# Fitting a nanobody to a Fis-like DNA-binding protein

A tyrosine stood out from one helix of the target, in a largely hydrophobic patch bordered by a polar loop and the charged side chains of another helix. The target was a putative Fis-like DNA-binding protein from Gammaproteobacteria, and the binder was a 113-residue nanobody. All structures, and all judgments of whether an edit helped, hurt or preserved binding, were computed rather than measured.

Target sequence: MGPGPANDEPAAVSSSSGERTETLGQSVTRAVQNYLGAMEEQRVDDLYELVLTQVERPLLECAMRHTGDNQSRAAELLGVSRGTLRARLKKYGML

Starting nanobody: QVQLQESGGGLVQPGGSLRLSCAASGTIISITAMGWYRQAPGKERELVASISLKGRTNYAESVEGRFTISRDNVKNTLYLQMNSLKPEDTAMYYCRDFISNSWGQGTQVTVSS

Predicted structure:
């Protein structure tokens, strides 16, 4: 058995402002932990798509808002083809 | 954070029906994986029904065949149709969003003759 983990006590001590910021990775981790914890003994077969949907939808919404609903500019911003963007928007009913 | 508001509870006679609603707000993200829980006095909160992203449902054995969970992704609302109610279904009913681990404040269901 290895030694116990060094506990670098997560910065639960937030900055002096009292507002907590977490990284995107931390947010995804928390969401996955919440979901798996809630499912307990239930079958889970949708984790990848669930997480993808939670991240991709707001990403697309922000990109469209930033570009004033200009799909060509949003596709450029996202680094994808316009065709790919349109397919994703259709998936989420954002066309 | 997602905010959840239950409604539709009340007093009903055995054999009766109620439909609970849980309205989700406070986010632009559609509801996806959610569930209904209940807690009777002196007992622990127990899962009653859940629904996954793809619509797969799960029910506690004690309610299967009598309760139906569903959702309306346009209205961001989760439902629990409760039929053939029994006194043992008396409890505070809560909805839960599994992703955010958010709970509503609950709605009381009382089944009494």
């Amino acid at each position: 058995m290895g030694p116990g983990p060094a506990n670098d006590e997560p910065a639960a001590v937030s900055s002096s402002s009292g507002e907590r910021t977490e990284t995107l990775g931390q947010s995804v981790t928390r969401a996955v932990q919440n979901y798996l914890g809630a499912m307990e003994e239930q079958r889970v077969d949708d984790l990848y798509e669930l997480v993808l949907t939670q991240v991709e939808r707001p990403l697309l919404e922000c990109a469209m808002r930033h570009t004033g609903d200009n799909q060509s500019r949003a596709a450029e911003l996202l680094g994808v083809s316009r065709g790919t963007l349109r397919a994703r928007l259709k998936k989420y009913g954002m066309l | 954070q997602v905010q959840l508001q239950e409604s539709g509870g009340g007093l009903v006679q055995p054999g009766g029906s109620l439909r609970l609603s849980c309205a989700a707000s406070g986010t632009i993200i559609s509801i996806t994986a959610m569930g209904w829980y209940r807690q009777a006095p002196g007992k622990e909160r127990e899962l009653v029904a859940s629904i996954s992203l793809k619509g797969r449902t799960n029910y506690a054995e004690s309610v299967e065949g009598r309760f139906t969970i569903s959702r309306d992704n346009v209205k961001n609302t989760l439902y629990l149709q409760m039929n053939s109610l029994k006194p043992e279904d008396t409890a505070m009913y809560y909805c839960r969003d599994f992703i955010s681990n958010s709970w509503g404040q609950g709605t009381q269901v009382t089944v009494s003759s």

Numbering runs sequentially along each chain, without an antibody scheme. At the start, the binder's Ala33 in CDR1 and Phe98 and Ile99 in CDR3 gathered around that tyrosine, Tyr35. CDR2 faced the target loop spanning Gln42 to Asp46. Each candidate was built on and compared with the best design so far, called the reference.

## Candidate 1

Glutamate in place of Ile28, in CDR1, was computed to be favorable. The isoleucine had rested against target Glu61, whereas the glutamate formed a salt bridge with target Arg57, apparently outweighing repulsion from Glu61. Binder Ile31 also gained contacts with target Thr53, Gln54 and Arg57, although the binder's Thr32 and Arg96 lost packing and its Phe98 lost a backbone hydrogen bond. This design became the reference.

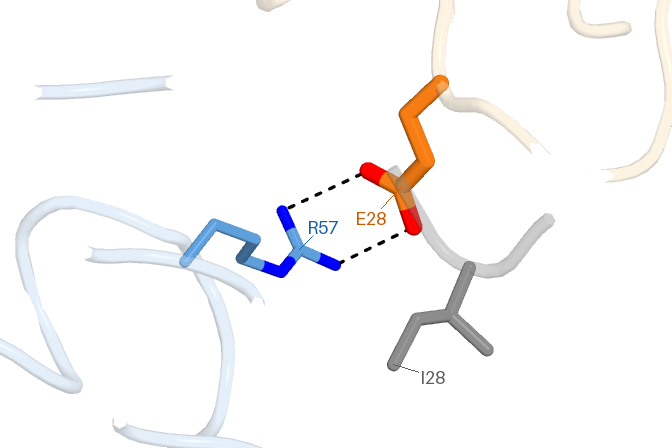
Glutamate in place of Ile28 beside target Arg57, with the old binder laid onto the new pose, the old side chain gray, the new one orange and the target blue. Each close-up shows one of several predicted models, with close polar atoms joined by dashes; the text counts only contacts that most of the models share.

## Candidate 2

Aspartate in place of both Glu28 and Arg96 weakened predicted binding. Asp28 kept the bridge to target Arg57, while the shorter side chain at 96, in CDR3, lost a glancing contact with target Ala38. CDR2 also lost hydrogen bonds to target Gln42 and Arg43, and new contacts elsewhere evidently did not compensate.

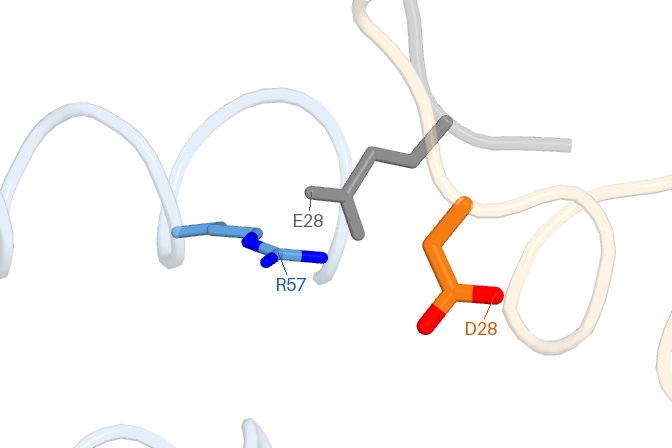
Aspartate in place of Glu28, with target Arg57.

## Candidate 3

With tyrosine in place of Arg56, in CDR2, predicted binding was about the same. The arginine had formed a salt bridge with target Asp45 and a hydrogen bond to the backbone of target Arg43, at the price of lying near that residue's positive charge. Tyrosine packed against Arg43 instead, and binder Ser52 picked up a hydrogen bond to Asp45. The trade seemed even, and the reference kept its arginine.

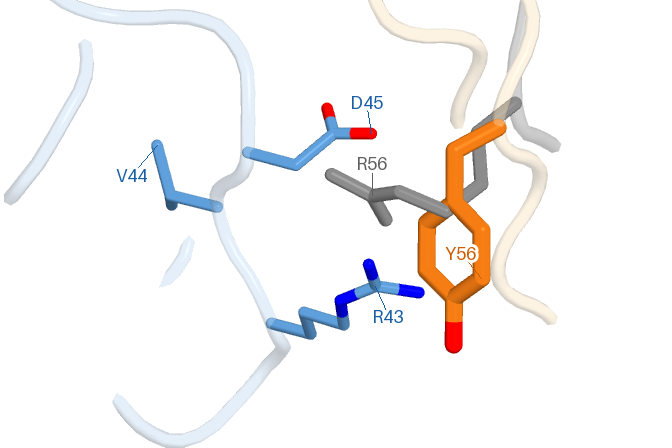
Tyrosine in place of Arg56, with target Arg43, Val44 and Asp45.

## Candidate 4

Glycine in place of Ser50 and histidine in place of Arg56 were together computed to be unfavorable. Glycine had no hydroxyl to maintain the serine's hydrogen bond to target Gln42, and histidine only grazed target Asp45. Both edits removed polar links to the same loop, so either could have been responsible.

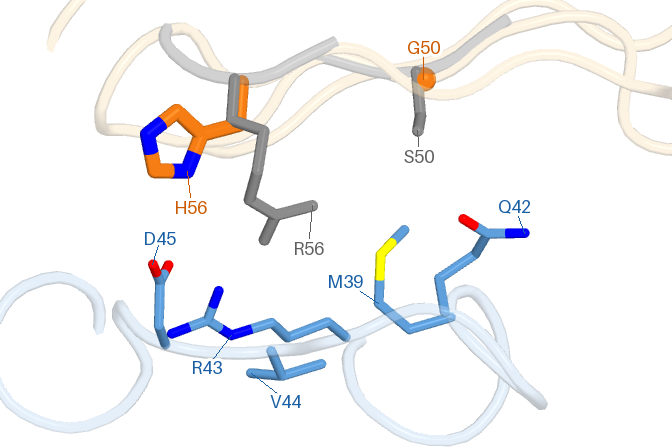
Glycine in place of Ser50 and histidine in place of Arg56, with target Met39 and Gln42 through Asp45.

## Candidate 5

Predicted binding was weaker with isoleucine in place of Ser100 and alanine in place of Asn101. In CDR3, position 100 still brushed target Asn34 and position 101 still packed against it. The contacts did not explain the decline.

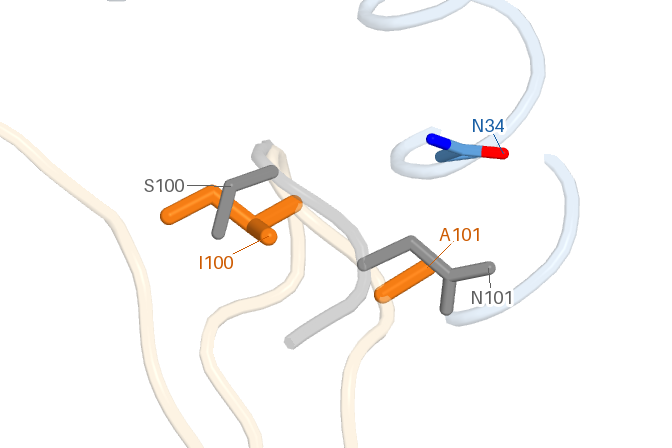
Isoleucine in place of Ser100 and alanine in place of Asn101, with target Asn34.

## Candidate 6

Threonine in place of Phe98 was computed to be strongly unfavorable. The phenyl ring had lain against target Tyr35, Ala38 and Met39, and without it the binder could not be placed reliably. A small, polar side chain probably could not cover that broad hydrophobic surface.

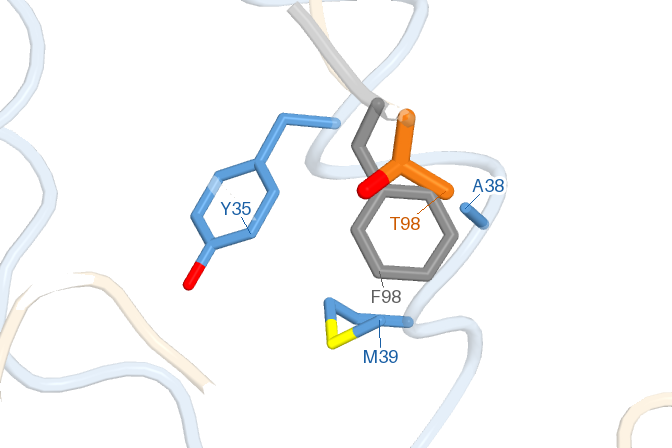
Threonine in place of Phe98, laid onto the earlier pose, with target Tyr35, Ala38 and Met39.

## Candidate 7

Isoleucine in place of Thr32, with lysine in place of Arg56, gave weaker predicted binding. Position 32 stayed at the margin of target Leu50 and Gln54. Lysine kept the positive charge but lost the bridge to target Asp45 and the hydrogen bond to the target backbone at Arg43. That made CDR2 the likelier source of the loss, though the edits were not separated.

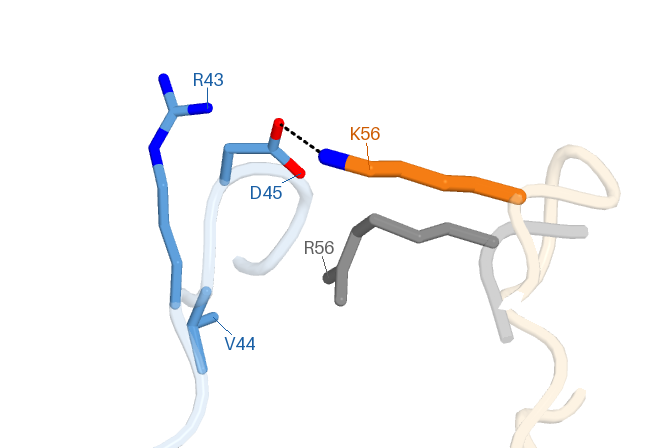
Lysine in place of Arg56, with target Arg43, Val44 and Asp45.

## Candidate 8

Leucine in place of Ser50 was computed to be roughly neutral. A hydrogen bond to target Gln42 gave way to packing against target Met39 and Gln42, while binder Leu53 and Asn58 lost contacts with the loop. The added nonpolar contact plausibly just offset those losses, and serine stayed.

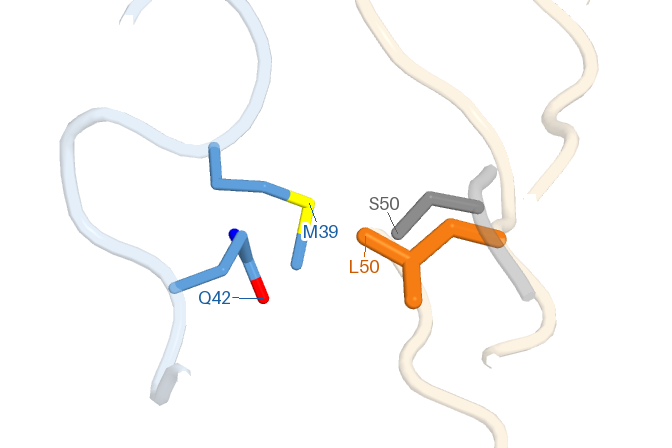
Leucine in place of binder Ser50, with target Met39 and Gln42.

## Candidate 9

Aspartate in place of Ser52 and glutamine in place of Asn101 made predicted binding weaker. The serine had lightly touched target Tyr35 and Asp46, and the asparagine had packed against target Asn34. A carboxylate near the target's Asp45 and Asp46 might be repelled, but the modelled complex was too uncertain to confirm this.

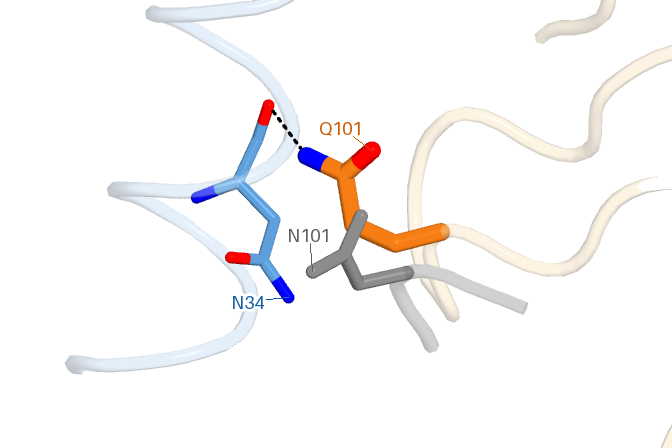
Glutamine in place of Asn101, with target Asn34.

## Candidate 10

Aspartate in place of Glu28, now alone, left predicted binding essentially unchanged. The shorter acid still reached target Arg57 and no longer lay close to target Glu61. Either acid therefore seemed to serve, which pointed to the edit at binder Arg96, alone or in combination, as the trouble in candidate 2. The reference retained glutamate.

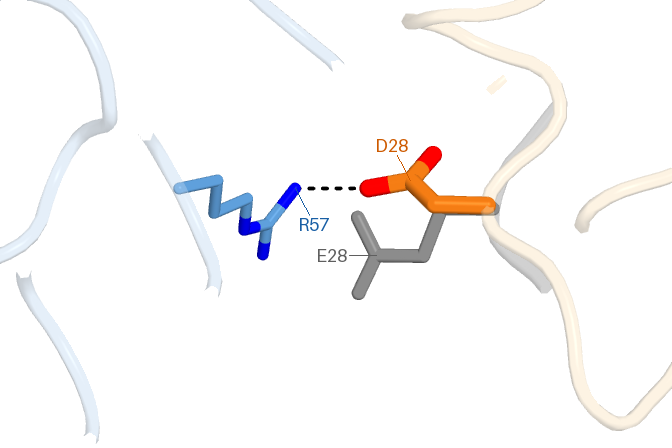
Aspartate in place of Glu28 beside target Arg57, with the old binder laid onto the new pose.

## Candidate 11

Leucine in place of Ile99 was computed to be unfavorable. It preserved packing against target Leu50 and Gln54, added target Ala31 and Tyr35, and made a backbone hydrogen bond to target Asn34. Binder Lys54 also gained a salt bridge with target Glu49. These gains did not account for the result; perhaps the position suited a side chain branched at the beta carbon.

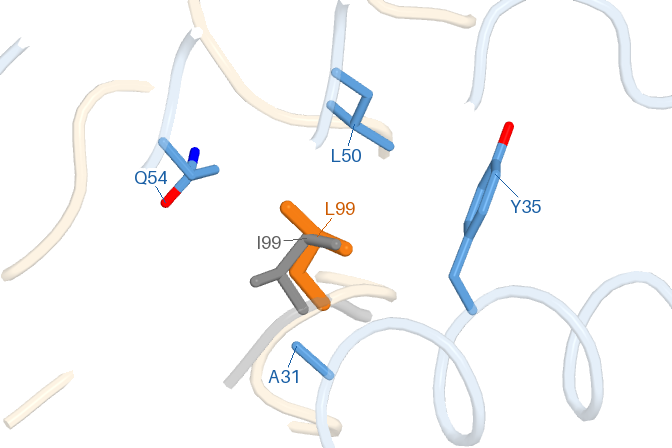
Leucine in place of Ile99, with target Ala31, Tyr35, Leu50 and Gln54.

## Candidate 12

With tyrosine in place of Ala33 and lysine in place of Ser52, predicted binding was far weaker. No dependable arrangement of the complex emerged. The alanine's methyl had sat directly against target Tyr35, whereas the serine had only skimmed the surface. Crowding by the new ring was thus a reasonable suspicion, though this pair could not establish it.

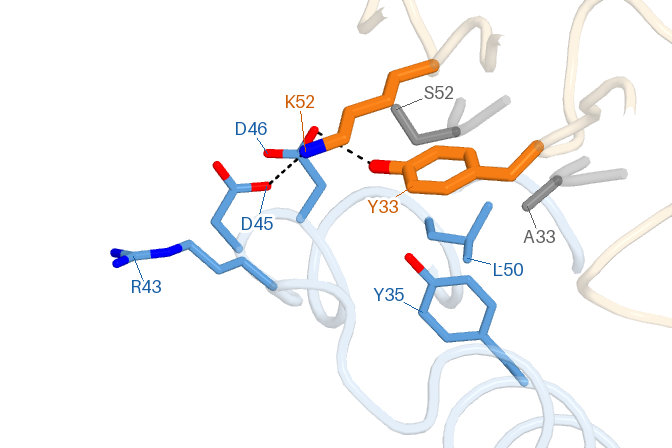
Tyrosine in place of Ala33 and lysine in place of Ser52, with target Tyr35, Arg43, Asp45, Asp46 and Leu50.

## Candidate 13

Tryptophan in place of Arg56, combined with leucine in place of Ile99, was computed to be highly unfavorable. The original residues had held the target loop and the helix at target Leu50, and the variant's placement was uncertain. Leucine alone had cost less, suggesting that the bulky indole added to the damage, at least in this pairing.

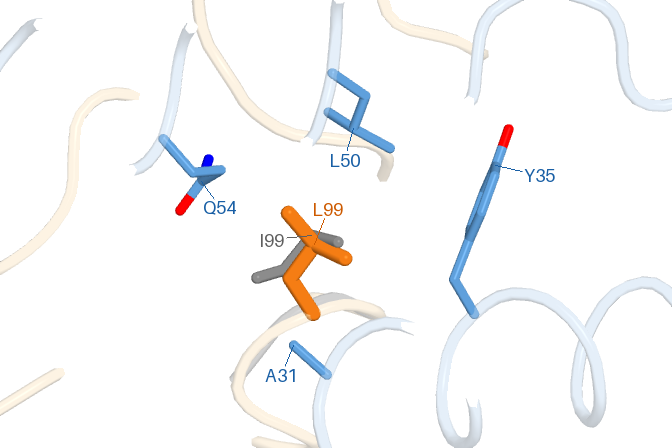
Leucine in place of Ile99, laid onto the earlier pose, with target Ala31, Tyr35, Leu50 and Gln54.

## Candidate 14

Glycine in place of Ala33 and tyrosine in place of Asn101 sharply weakened predicted binding. Glycine removed the methyl that had met target Tyr35, and tyrosine put a large ring where the asparagine had met target Asn34. Without a trustworthy model of the complex, lost packing could not be distinguished from crowding.

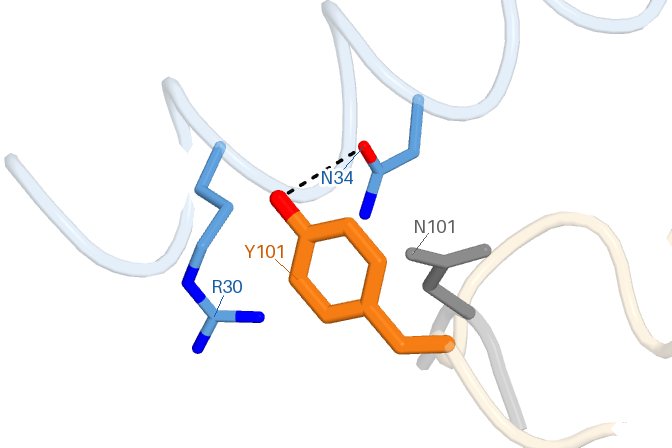
Tyrosine in place of Asn101, with target Arg30 and Asn34.

## Candidate 15

Phenylalanine in place of Ile31 and lysine in place of Arg56 made little difference to predicted binding. The ring kept the isoleucine's contacts with target Thr53, Gln54 and Arg57 and also reached target Tyr92. Lysine lost the bridge to target Asp45, and CDR2 lost its hydrogen bonds to target Gln42. Gain and loss may have cancelled, and neither edit was kept.

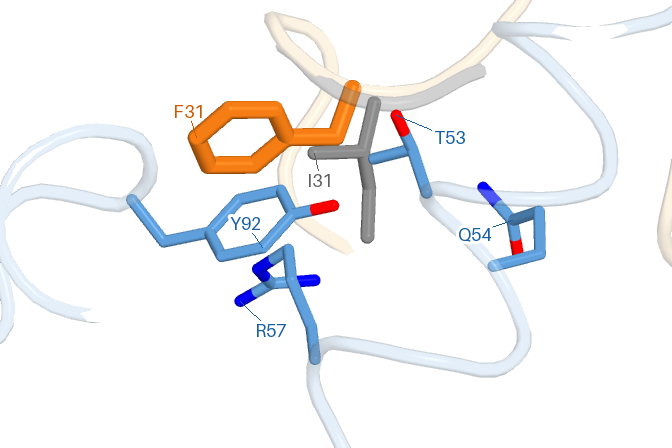
Phenylalanine in place of Ile31, with target Thr53, Gln54, Arg57 and Tyr92.

## Candidate 16

With methionine in place of Leu53 and lysine in place of Asn58, predicted binding was far stronger. Methionine kept the leucine's packing against target Glu49 and Leu50 and extended to target Thr53, while lysine lay against target Gln42. Hydrogen bonds from the binder's 53, 56 and 58 positions to the target loop disappeared. However, binder Arg96 regained its packing on target Ala38, and binder Phe98 its backbone hydrogen bond with target Tyr35.

The flexible methionine may have fitted the helix better, and lysine may have suited a site rich in acids, but neither was tested alone. Both entered the new reference.

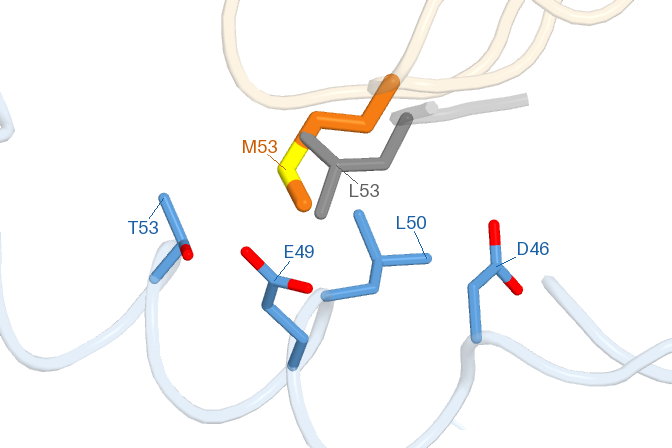
Methionine in place of binder Leu53, with target Asp46, Glu49, Leu50 and Thr53.

## Candidate 17

Tyrosine in place of Ser50 was computed to be unfavorable. It exchanged the hydrogen bond to target Gln42 for packing against target Met39 and Gln42. Leucine had made the same exchange without penalty in the previous reference, so the ring's bulk or the altered CDR2 around it may have mattered.

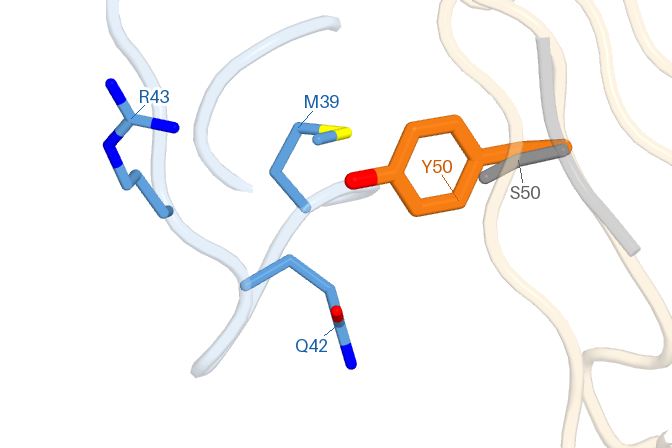
Tyrosine in place of Ser50, with target Met39, Gln42 and Arg43.

## Candidate 18

Lysine in place of Arg56 and serine in place of Ile99 gave much weaker predicted binding. This time lysine preserved the bridge to target Asp45, although near the like charge of target Arg43. Serine hydrogen-bonded to target Gln54 but gave up the isoleucine's packing against target Tyr35, Leu50 and Gln54. Lost hydrophobic cover seemed the likelier cause, though it was not isolated.

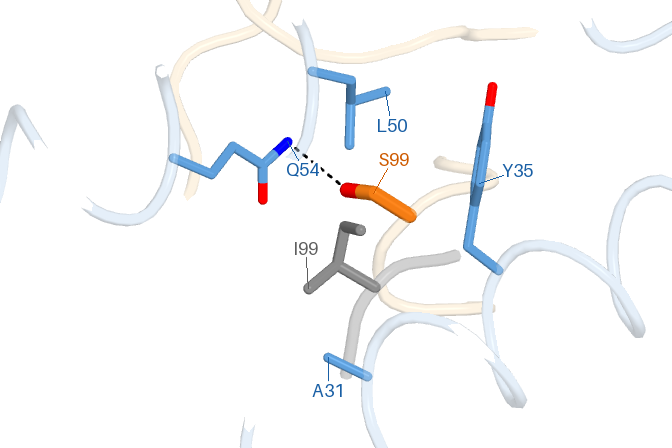
Serine in place of Ile99, with target Ala31, Tyr35, Leu50 and Gln54.

## Candidate 19

Lysine in place of Ser52 and valine in place of Ile99 were computed to be favorable. Where serine had scarcely reached target Asp46, lysine formed a salt bridge with target Asp45 and a hydrogen bond to the backbone of target Arg43. Valine, beta-branched like isoleucine, kept the contacts with target Asn34, Leu50 and Gln54 and traded target Tyr35 for Ala31.

Both edits were carried forward, with their separate contributions unknown. That lysine fitted here strengthened the suspicion against binder Tyr33 in candidate 12.

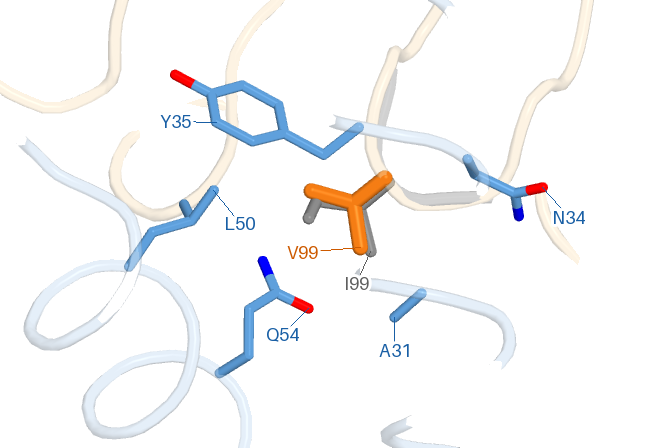
Valine in place of Ile99, with target Ala31, Asn34, Tyr35, Leu50 and Gln54.

## The final design

Candidate 19 was the best overall, with a confidently modelled interface and far stronger predicted binding than the start. It differed by Glu28, Lys52, Met53, Lys58 and Val99.

Final nanobody: QVQLQESGGGLVQPGGSLRLSCAASGTEISITAMGWYRQAPGKERELVASIKMKGRTKYAESVEGRFTISRDNVKNTLYLQMNSLKPEDTAMYYCRDFVSNSWGQGTQVTVSS

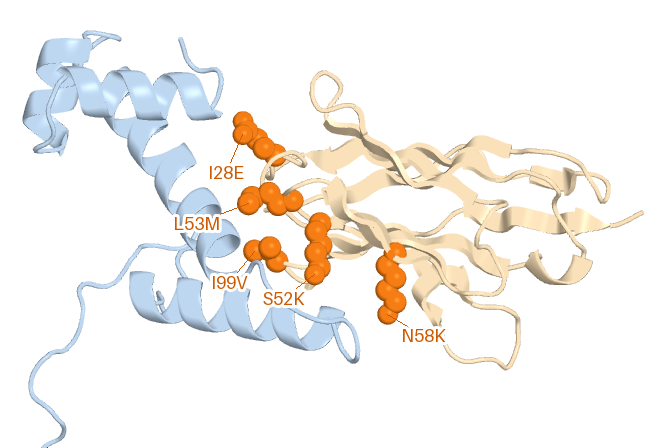
The whole final complex, with the target pale blue, the binder pale orange and the side chains that differ from the start as orange spheres.

## What this target wants from a binder

The predictions favored a closely fitted hydrophobic center around target Tyr35 and Leu50. On the binder, that meant an aromatic ring at 98, a beta-branched nonpolar residue at 99 and probably a small alanine at 33.

Around this center they favored complementary charge: an acid at binder position 28 for target Arg57, and long basic side chains at 52 and 56 for target Asp45, although tyrosine was tolerated at 56. The unedited binder Lys54 paired with target Glu49. The largest predicted gain came jointly from binder Met53 along the helix and Lys58 against target Gln42.

The predictions argued against threonine at binder position 98, leucine at 99 and tyrosine at 50. On the less certain evidence of paired edits, they also disfavored resizing Ala33, replacing Asn101, putting serine at 99, introducing an acid at 52 or 96, and stripping CDR2 of its polar contacts without supplying packing in return.